The target is a proteinase inhibitor I42 chagasin domain-containing protein from Pseudonocardiaceae.

Target sequence: MFVQLAQSDAGAATELRVGDTVELRLPETPTTGYRWRWRLPEGVRLVADEHIAPFSAEEDHPQGGREASGAGPPGMGGVRRLALEITGAGRHLLEADLARPWEGEPRRSLSFVLTTVRDYAK

Starting nanobody binder, numbered sequentially along its chain: QLQLVESGGGLVQAGGSLRLSCTASGSNYDMGWFRQGPGKEREFVAYIYVEGGSIYYADSVKGRFTISRDNAKNTLYLQMNSLKSEDTAVYYCAADSPNSPFPDVWGKGTRVTVSS

Structure prediction before any mutation:
Amino acid sequence: MFVQLAQSDAGAATELRVGDTVELRLPETPTTGYRWRWRLPEGVRLVADEHIAPFSAEEDHPQGGREASGAGPPGMGGVRRLALEITGAGRHLLEADLARPWEGEPRRSLSFVLTTVRDYAK
Amino acid sequence: QLQLVESGGGLVQAGGSLRLSCTASGSNYDMGWFRQGPGKEREFVAYIYVEGGSIYYADSVKGRFTISRDNAKNTLYLQMNSLKSEDTAVYYCAADSPNSPFPDVWGKGTRVTVSS
Repeated sequence: MFVQLAQSDAGAATELRVGDTVELRLPETPTTGYRWRWRLPEGVRLVADEHIAPFSAEEDHPQGGREASGAGPPGMGGVRRLALEITGAGRHLLEADLARPWEGEPRRSLSFVLTTVRDYAK
Repeated sequence: QLQLVESGGGLVQAGGSLRLSCTASGSNYDMGWFRQGPGKEREFVAYIYVEGGSIYYADSVKGRFTISRDNAKNTLYLQMNSLKSEDTAVYYCAADSPNSPFPDVWGKGTRVTVSS
């Protein structure tokens, strides 16, 4: 099963099964220097961890479409996408810190509770 | 363990230039430079992210210093131009380990002295 999480799911438990794919999308504006840093629990496997710009740079590249308008306006944000495969049952915490490495404190921290069961209904 | 080794420090006259190097024993780390002047707290100088190559400078060095990275050699550079006496410090290379929001691996430092 594919399960999407958003910032609004922080602090709440999400019920999952081994073999599920979880996708987390969080706002991120890298031009500010703030980047999400993950603390991945046991019982997951990293599938993807990427920044998605507010527009598709690949589709703009061939003919100079979006690229002609530059890298986008200052302050325009994108999305940080984390995708995980669930590999182990249990209660796990996925933690995310929005931080600049040079500041010593995160600007924001979120926790996602993953409650994973092994599905052997037979 | 990731290890960081700085080099290139020395004595230089005000207005001069110097290039620092930091060789890392591994790859795929966000890295940067910090410095500590006499009697001062360690302060941020410049930082570069692995993905996208985004670069950030402290206001006091912007326009004079340039950070760069050679990913094939796992080497971070700091080109310092138009040096001032207030740039006198021990310069440290730093890196973030995975799952750390802040630098947790540090080099021993290389000393830069700017004479008037």

All structures and effects on binding described here are computed predictions, not measurements.

The first mutant combines Y47I, Y49P and S100M. Binder Y47 lies against target P101 and W102, while Y49 touches target R35 and P101 and hydrogen-bonds to the backbone of target G33. The backbone of binder S100 bonds to target R37. Modeling suggests that the binder loses affinity, so the starting design remains the running best. The mutant cannot be placed reliably on the target, perhaps because two aromatic rings disappear and proline restricts the backbone.

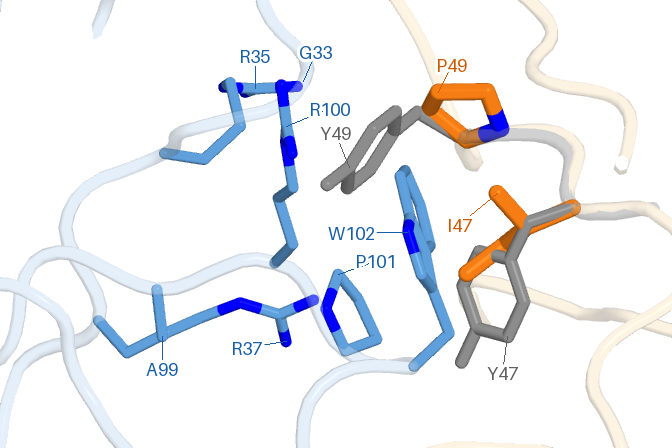
Y49P and Y47I overlaid on the earlier pose near target G33, P101 and W102, with old side chains gray, new ones orange and target residues blue. Here and below, any dashes link polar atoms that lie close in one sampled model; the text goes by what most predictions agree on, which may be fewer bonds.

D96N removes the charge that pairs with target R37, and F102D replaces a ring resting on target A99, P101 and G104 to P106. If tested, this mutant should come out behind the running best. Its binding geometry is uncertain, but aspartate is probably a poor substitute for a hydrophobic ring beside the target's acidic E105.

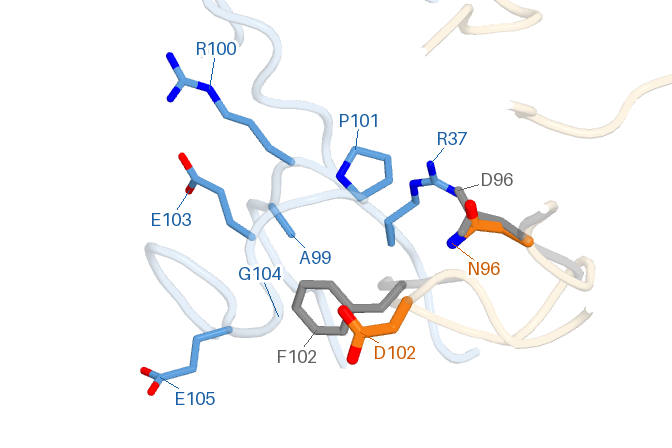
F102D and D96N overlaid on the earlier pose, with target R37, A99 and E105.

N99Y, P101A, F102T and P103V rework the binder's third binding loop. The original residues touch, respectively, target R39, target R37 and D97, the target surface from A99 to P106, and target P101. The predicted verdict is destabilizing for binding. No dependable complex emerges, and removing both prolines may loosen the loop.

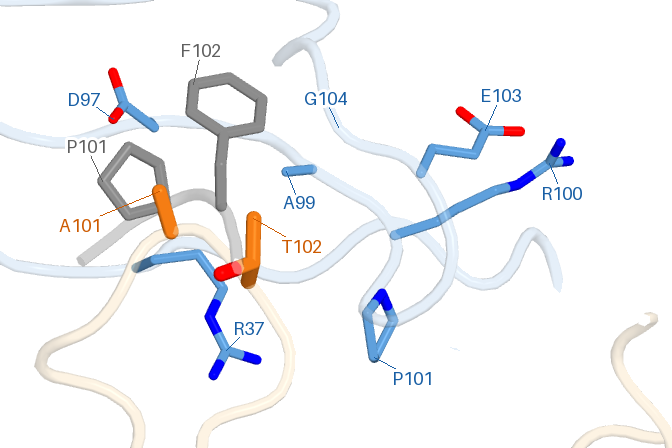
F102T and P101A beside target R37, D97 and A99.

Next come Y49S, D96Q and P103Y. Binder Y49 bonds to target G33, binder D96 pairs with target R37, and binder P103 leans on target P101. Binding is predicted to worsen. The new contacts are unresolved, though serine is probably too short to reproduce the tyrosine's interactions.

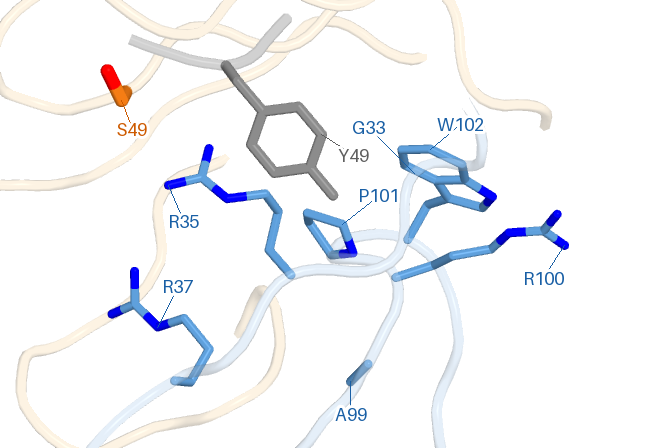
Y49S near target G33, R35 and P101.

Y47R and Y49F change the tyrosines around target P101. They come with E51M, at a residue that grazes target R35 and D49, and N99H, beside target R39. Modeling suggests a loss of affinity, with no well-defined binding mode. Phenylalanine lacks tyrosine's hydrogen-bonding hydroxyl, and arginine brings charge to a nonpolar patch, so either could contribute.

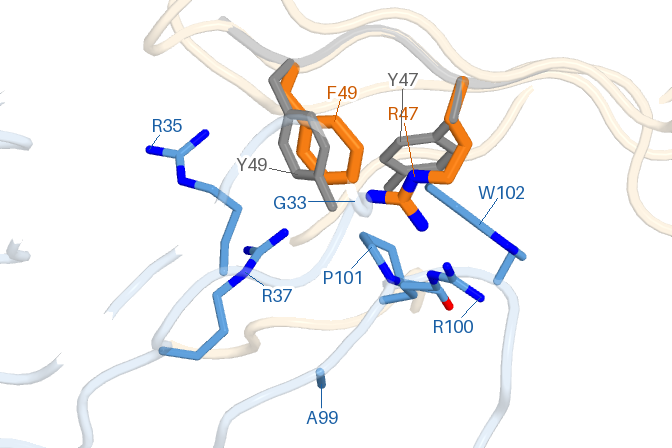
Y49F and Y47R superimposed on the earlier pose, near target G33, P101 and W102.

Y47F trims the hydroxyl from the ring against target P101 and W102, while P101M replaces the binder proline touching target R37 and D97. This pair is expected to fall behind the running best. Its placement is unreliable, and although Y47F looks milder, its effect cannot be separated from that of exchanging a rigid proline for a flexible methionine.

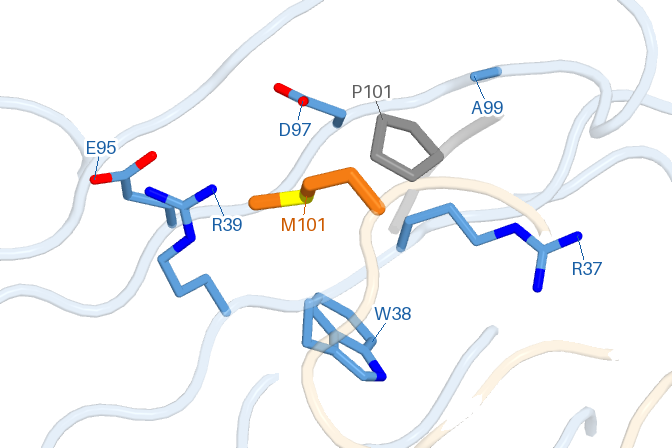
P101M with target R37, R39 and D97.

S97G changes a binder residue with no lasting target contact, and F102L replaces the ring lying along target A99, P101 and G104 to P106. The computed effect on binding is destabilizing. There are no trustworthy contacts to explain why, though a more flexible loop with a smaller hydrophobic side chain may be too much for this particular interface.

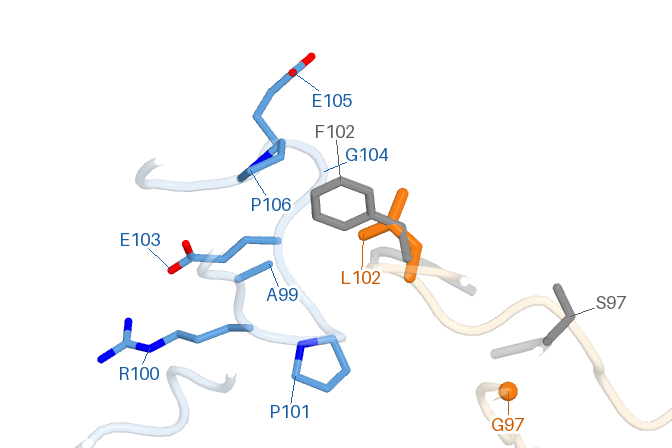
F102L and S97G, with target A99, P101 and E105.

S100Y, P101E and F102Q alter consecutive binder residues that meet target R37, D97 and the loop around G104. Predicted binding worsens, and the model settles on no convincing arrangement. The new glutamate might repel target D97, while glutamine offers less nonpolar surface than phenylalanine.

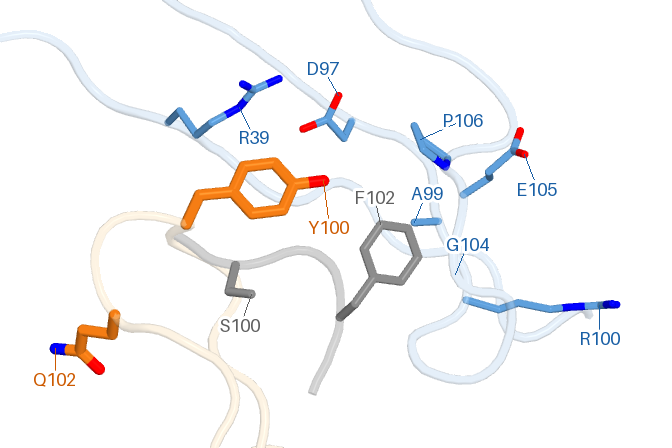
F102Q and S100Y overlaid on the earlier pose, near target R39, D97 and E105.

D30K and D96W remove both binder aspartates that pair with target R37, and Y47V shrinks the side chain against target P101 and W102. Modeling suggests that affinity drops. No reliable structure shows the cause, but a lysine facing the target's arginine would plausibly turn attraction into repulsion.

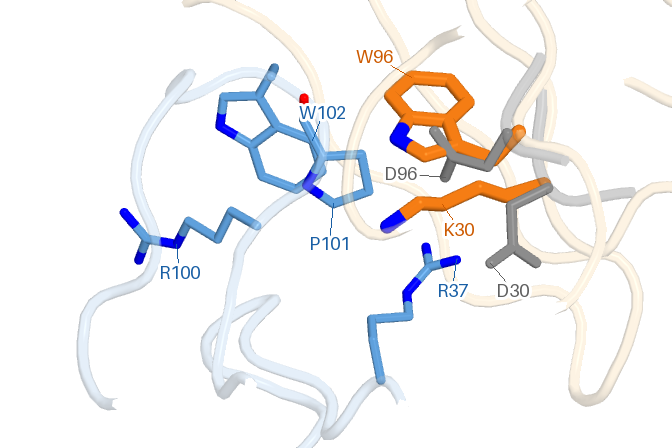
D96W and D30K superimposed on the earlier pose, with target R37, P101 and W102.

D30E lengthens a partner of target R37, while Y47I, Y49W and F102Y change the binder's aromatic residues around target P101. If tested, the combination should trail the running best. Its contacts remain uncertain. Most of these swaps preserve chemical character, which suggests that size and shape also matter here.

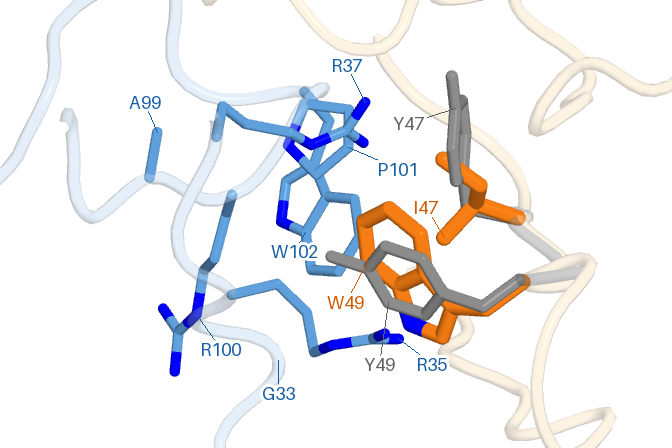
Y49W and Y47I overlaid on the earlier pose, beside target G33, R35 and W102.

Y47I, F102Y and P103M all change neighbors of target P101. They are joined by Y56L, at a tyrosine that bonds to the backbone of target P30 and touches target G33 and W102. The prediction is that binding is destabilized, with no clear docking position. Losing the rings of binder Y47 and Y56 may leave target W102 poorly covered.

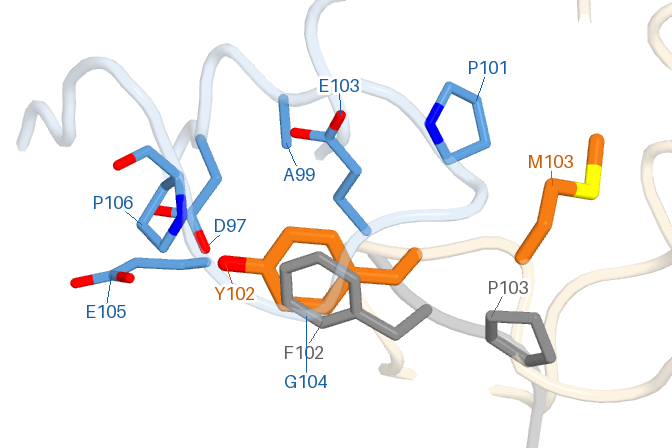
F102Y and P103M near target A99, P101 and E105.

Another mutant of the starting design carries E51Q, S54W, D96T and S97G. Binder E51 only brushes target R35 and D49, neither serine makes a steady contact, and binder D96 forms a salt bridge with target R37. Predicted binding improves, and this becomes the running best.

Binder Q51 now hydrogen-bonds to target R35 and the backbone of target D49, and touches target E50. Binder W54 spreads over target P30, R35, H51 and R66. Binder T96 keeps contact with target R37 without the salt bridge, and the backbone of G97 adds a hydrogen bond to that arginine. A neutral amide probably suits the acidic target strand better than glutamate, while tryptophan reaches surface that serine cannot. No single mutation can be given the credit.

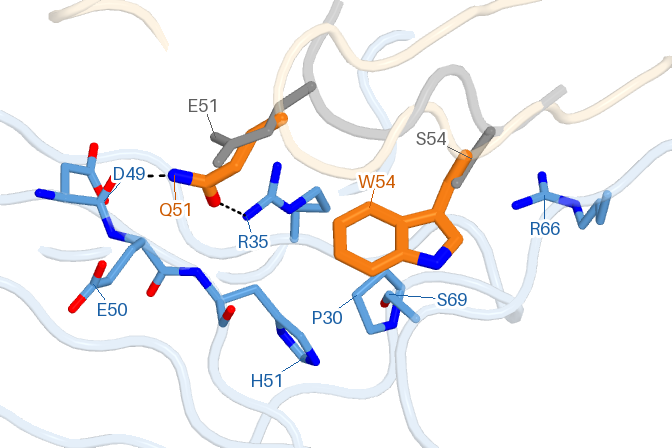
E51Q and S54W with target P30, R35, D49 and H51.

Q51D, W54E and G97E put acids in place of the glutamine bonded to target R35 and D49, the tryptophan covering target P30 and H51, and the glycine bonded to target R37. Modeling suggests that the binder loses affinity relative to the new running best. Binder D51 and E54 both form salt bridges with target R35, and binder Y49 and Y56 gain contacts. However, the tryptophan's packing is gone, E97 only skims target R37, and T96 loses touch with it. Charge pairing apparently does not repay the lost packing and hydrogen bonds.

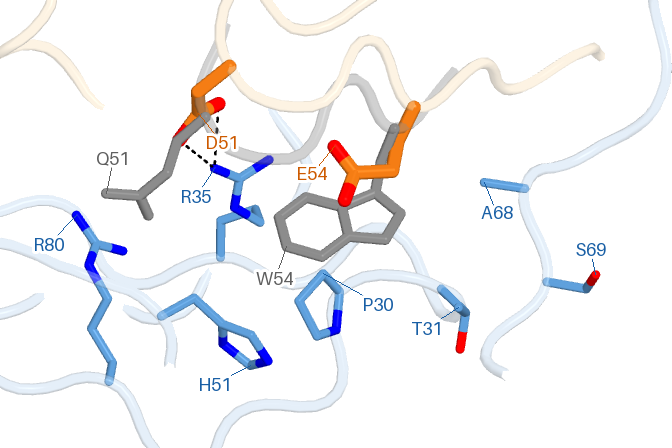
W54E and Q51D near target P30, R35 and H51.

P98R, S100A and F102L return to the third binding loop. Binder P98 scarcely reaches target W38, S100 bonds through its backbone to target R37, and F102 covers target A99, P101 and E103 to P106. This mutant is expected to come out ahead of the running best, and it is carried forward.

Binder R98 lightly brushes target R37 to R39, A100 keeps the backbone bond, and L102 sits against target A99, G104 and E105. Binder Q51 and P101 gain contacts with target R80 and P106, respectively, while binder F34 and Y47 lose target W102 and Y49 loses its bond to target G33. These mixed changes do not clearly explain the gain. F102L and S97G fare worse as a pair on the starting design but are both present here, so their effect seems to depend on the surrounding sequence.

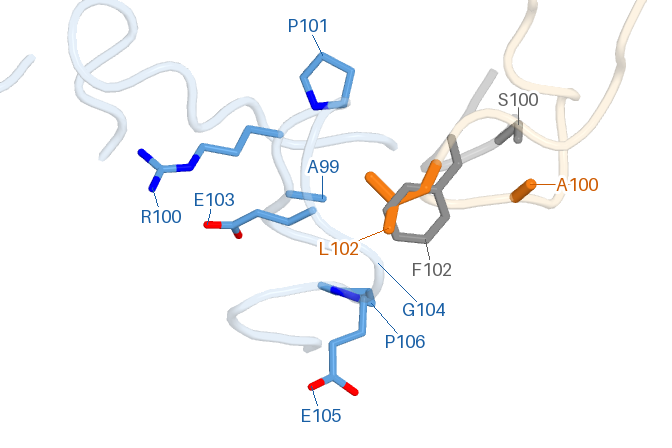
F102L and S100A with target A99, G104 and E105.

P103V replaces the binder proline resting on target P101, and D104N neutralizes a residue with no persistent target contact. The predicted verdict is stabilizing for binding, making this the running best. Binder V103 still touches target P101 and adds a backbone-to-backbone hydrogen bond with it. Valine has the backbone NH that proline lacks, which may explain the gain, although D104N could contribute and an earlier combination containing P103V fares worse. Binder F34 and Y47 regain target W102 and Y49 regains its bond to target G33, while Q51 gives up some contacts, including target R80.

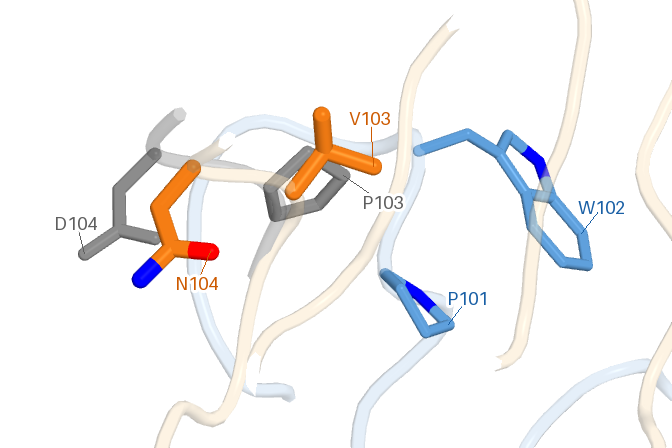
P103V and D104N beside target P101 and W102.

D30Y, Q51N, I55Y and N99E come next. Binder D30 pairs with target R37, Q51 bonds to target R35 and D49, and binder I55 has no steady contact. Binder N99 touches target R39 and bonds to the backbone of target L40. Binding is predicted to worsen sharply, and the mutant is set aside. It has no credible bound arrangement, perhaps because several polar contacts are disturbed at once.

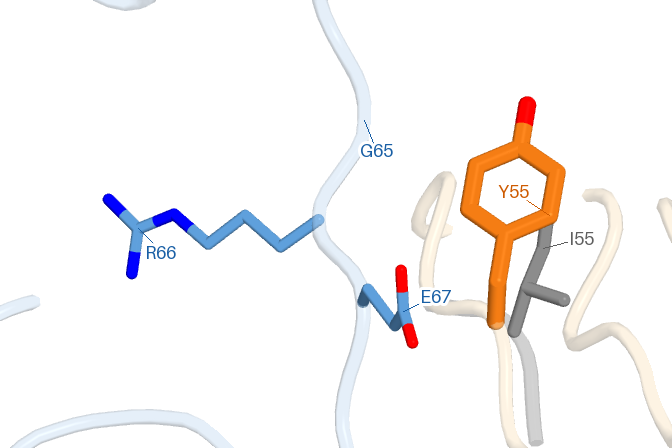
I55Y near target G65, R66 and E67.

Q51D and W54E again change the binder residues around target R35, now with I55T, which lacks a steady partner, and P101A, at the proline against target D97. Modeling suggests lower affinity, so the running best stands. Binder E54 forms a salt bridge with target R35, which D51 only grazes. Binder T55 still makes no steady contact, and A101 keeps touching target D97. As before, losing the tryptophan's broad surface and the glutamine's hydrogen bonds is the likely cost.

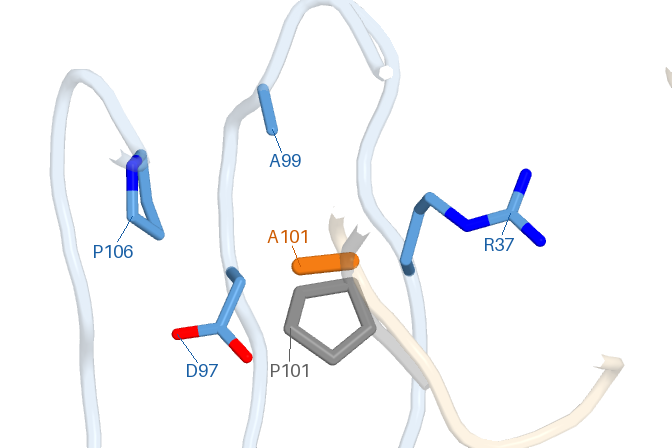
P101A with target R37, D97 and A99.

The best design overall carries E51Q, S54W, D96T, S97G, P98R, S100A, F102L, P103V and D104N. It has a confidently modeled interface and is predicted to bind far better than the start.

Final sequence: QLQLVESGGGLVQAGGSLRLSCTASGSNYDMGWFRQGPGKEREFVAYIYVQGGWIYYADSVKGRFTISRDNAKNTLYLQMNSLKSEDTAVYYCAATGRNAPLVNVWGKGTRVTVSS

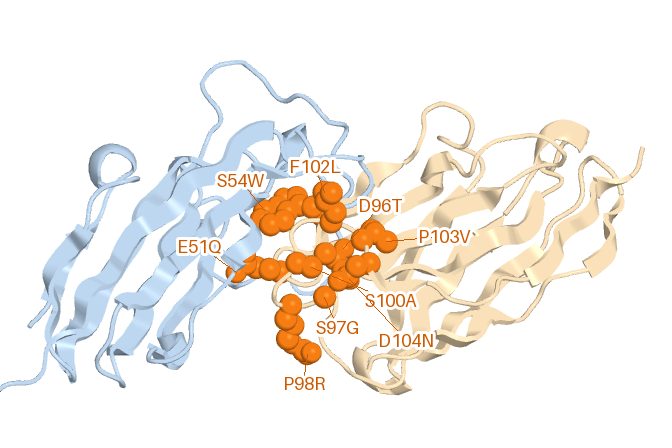
The final complex, with the target pale blue, the binder pale orange and side chains that differ from the start as orange spheres.

The predictions favor a binder that surrounds target P101 and W102 with aromatic side chains, here F34, F44, Y47, Y49 and Y56, the last two also bonding to the target backbone. Near target R35, they favor a neutral hydrogen-bonding glutamine at binder position 51 and a broad tryptophan at 54. Target R37 is best met by acidic D30, compact T96 and the backbones of G97 and A100. Further along the binder loop, N99 bonds to target L40, and nonpolar P101, L102 and V103 supply packing, with V103 adding a backbone hydrogen bond.

The predictions disfavor acids at binder positions 51 and 54 together, and combinations that replace D30, N99, P101 or the interface tyrosines. Because every mutant changes several residues, these preferences apply most securely to the combinations modeled.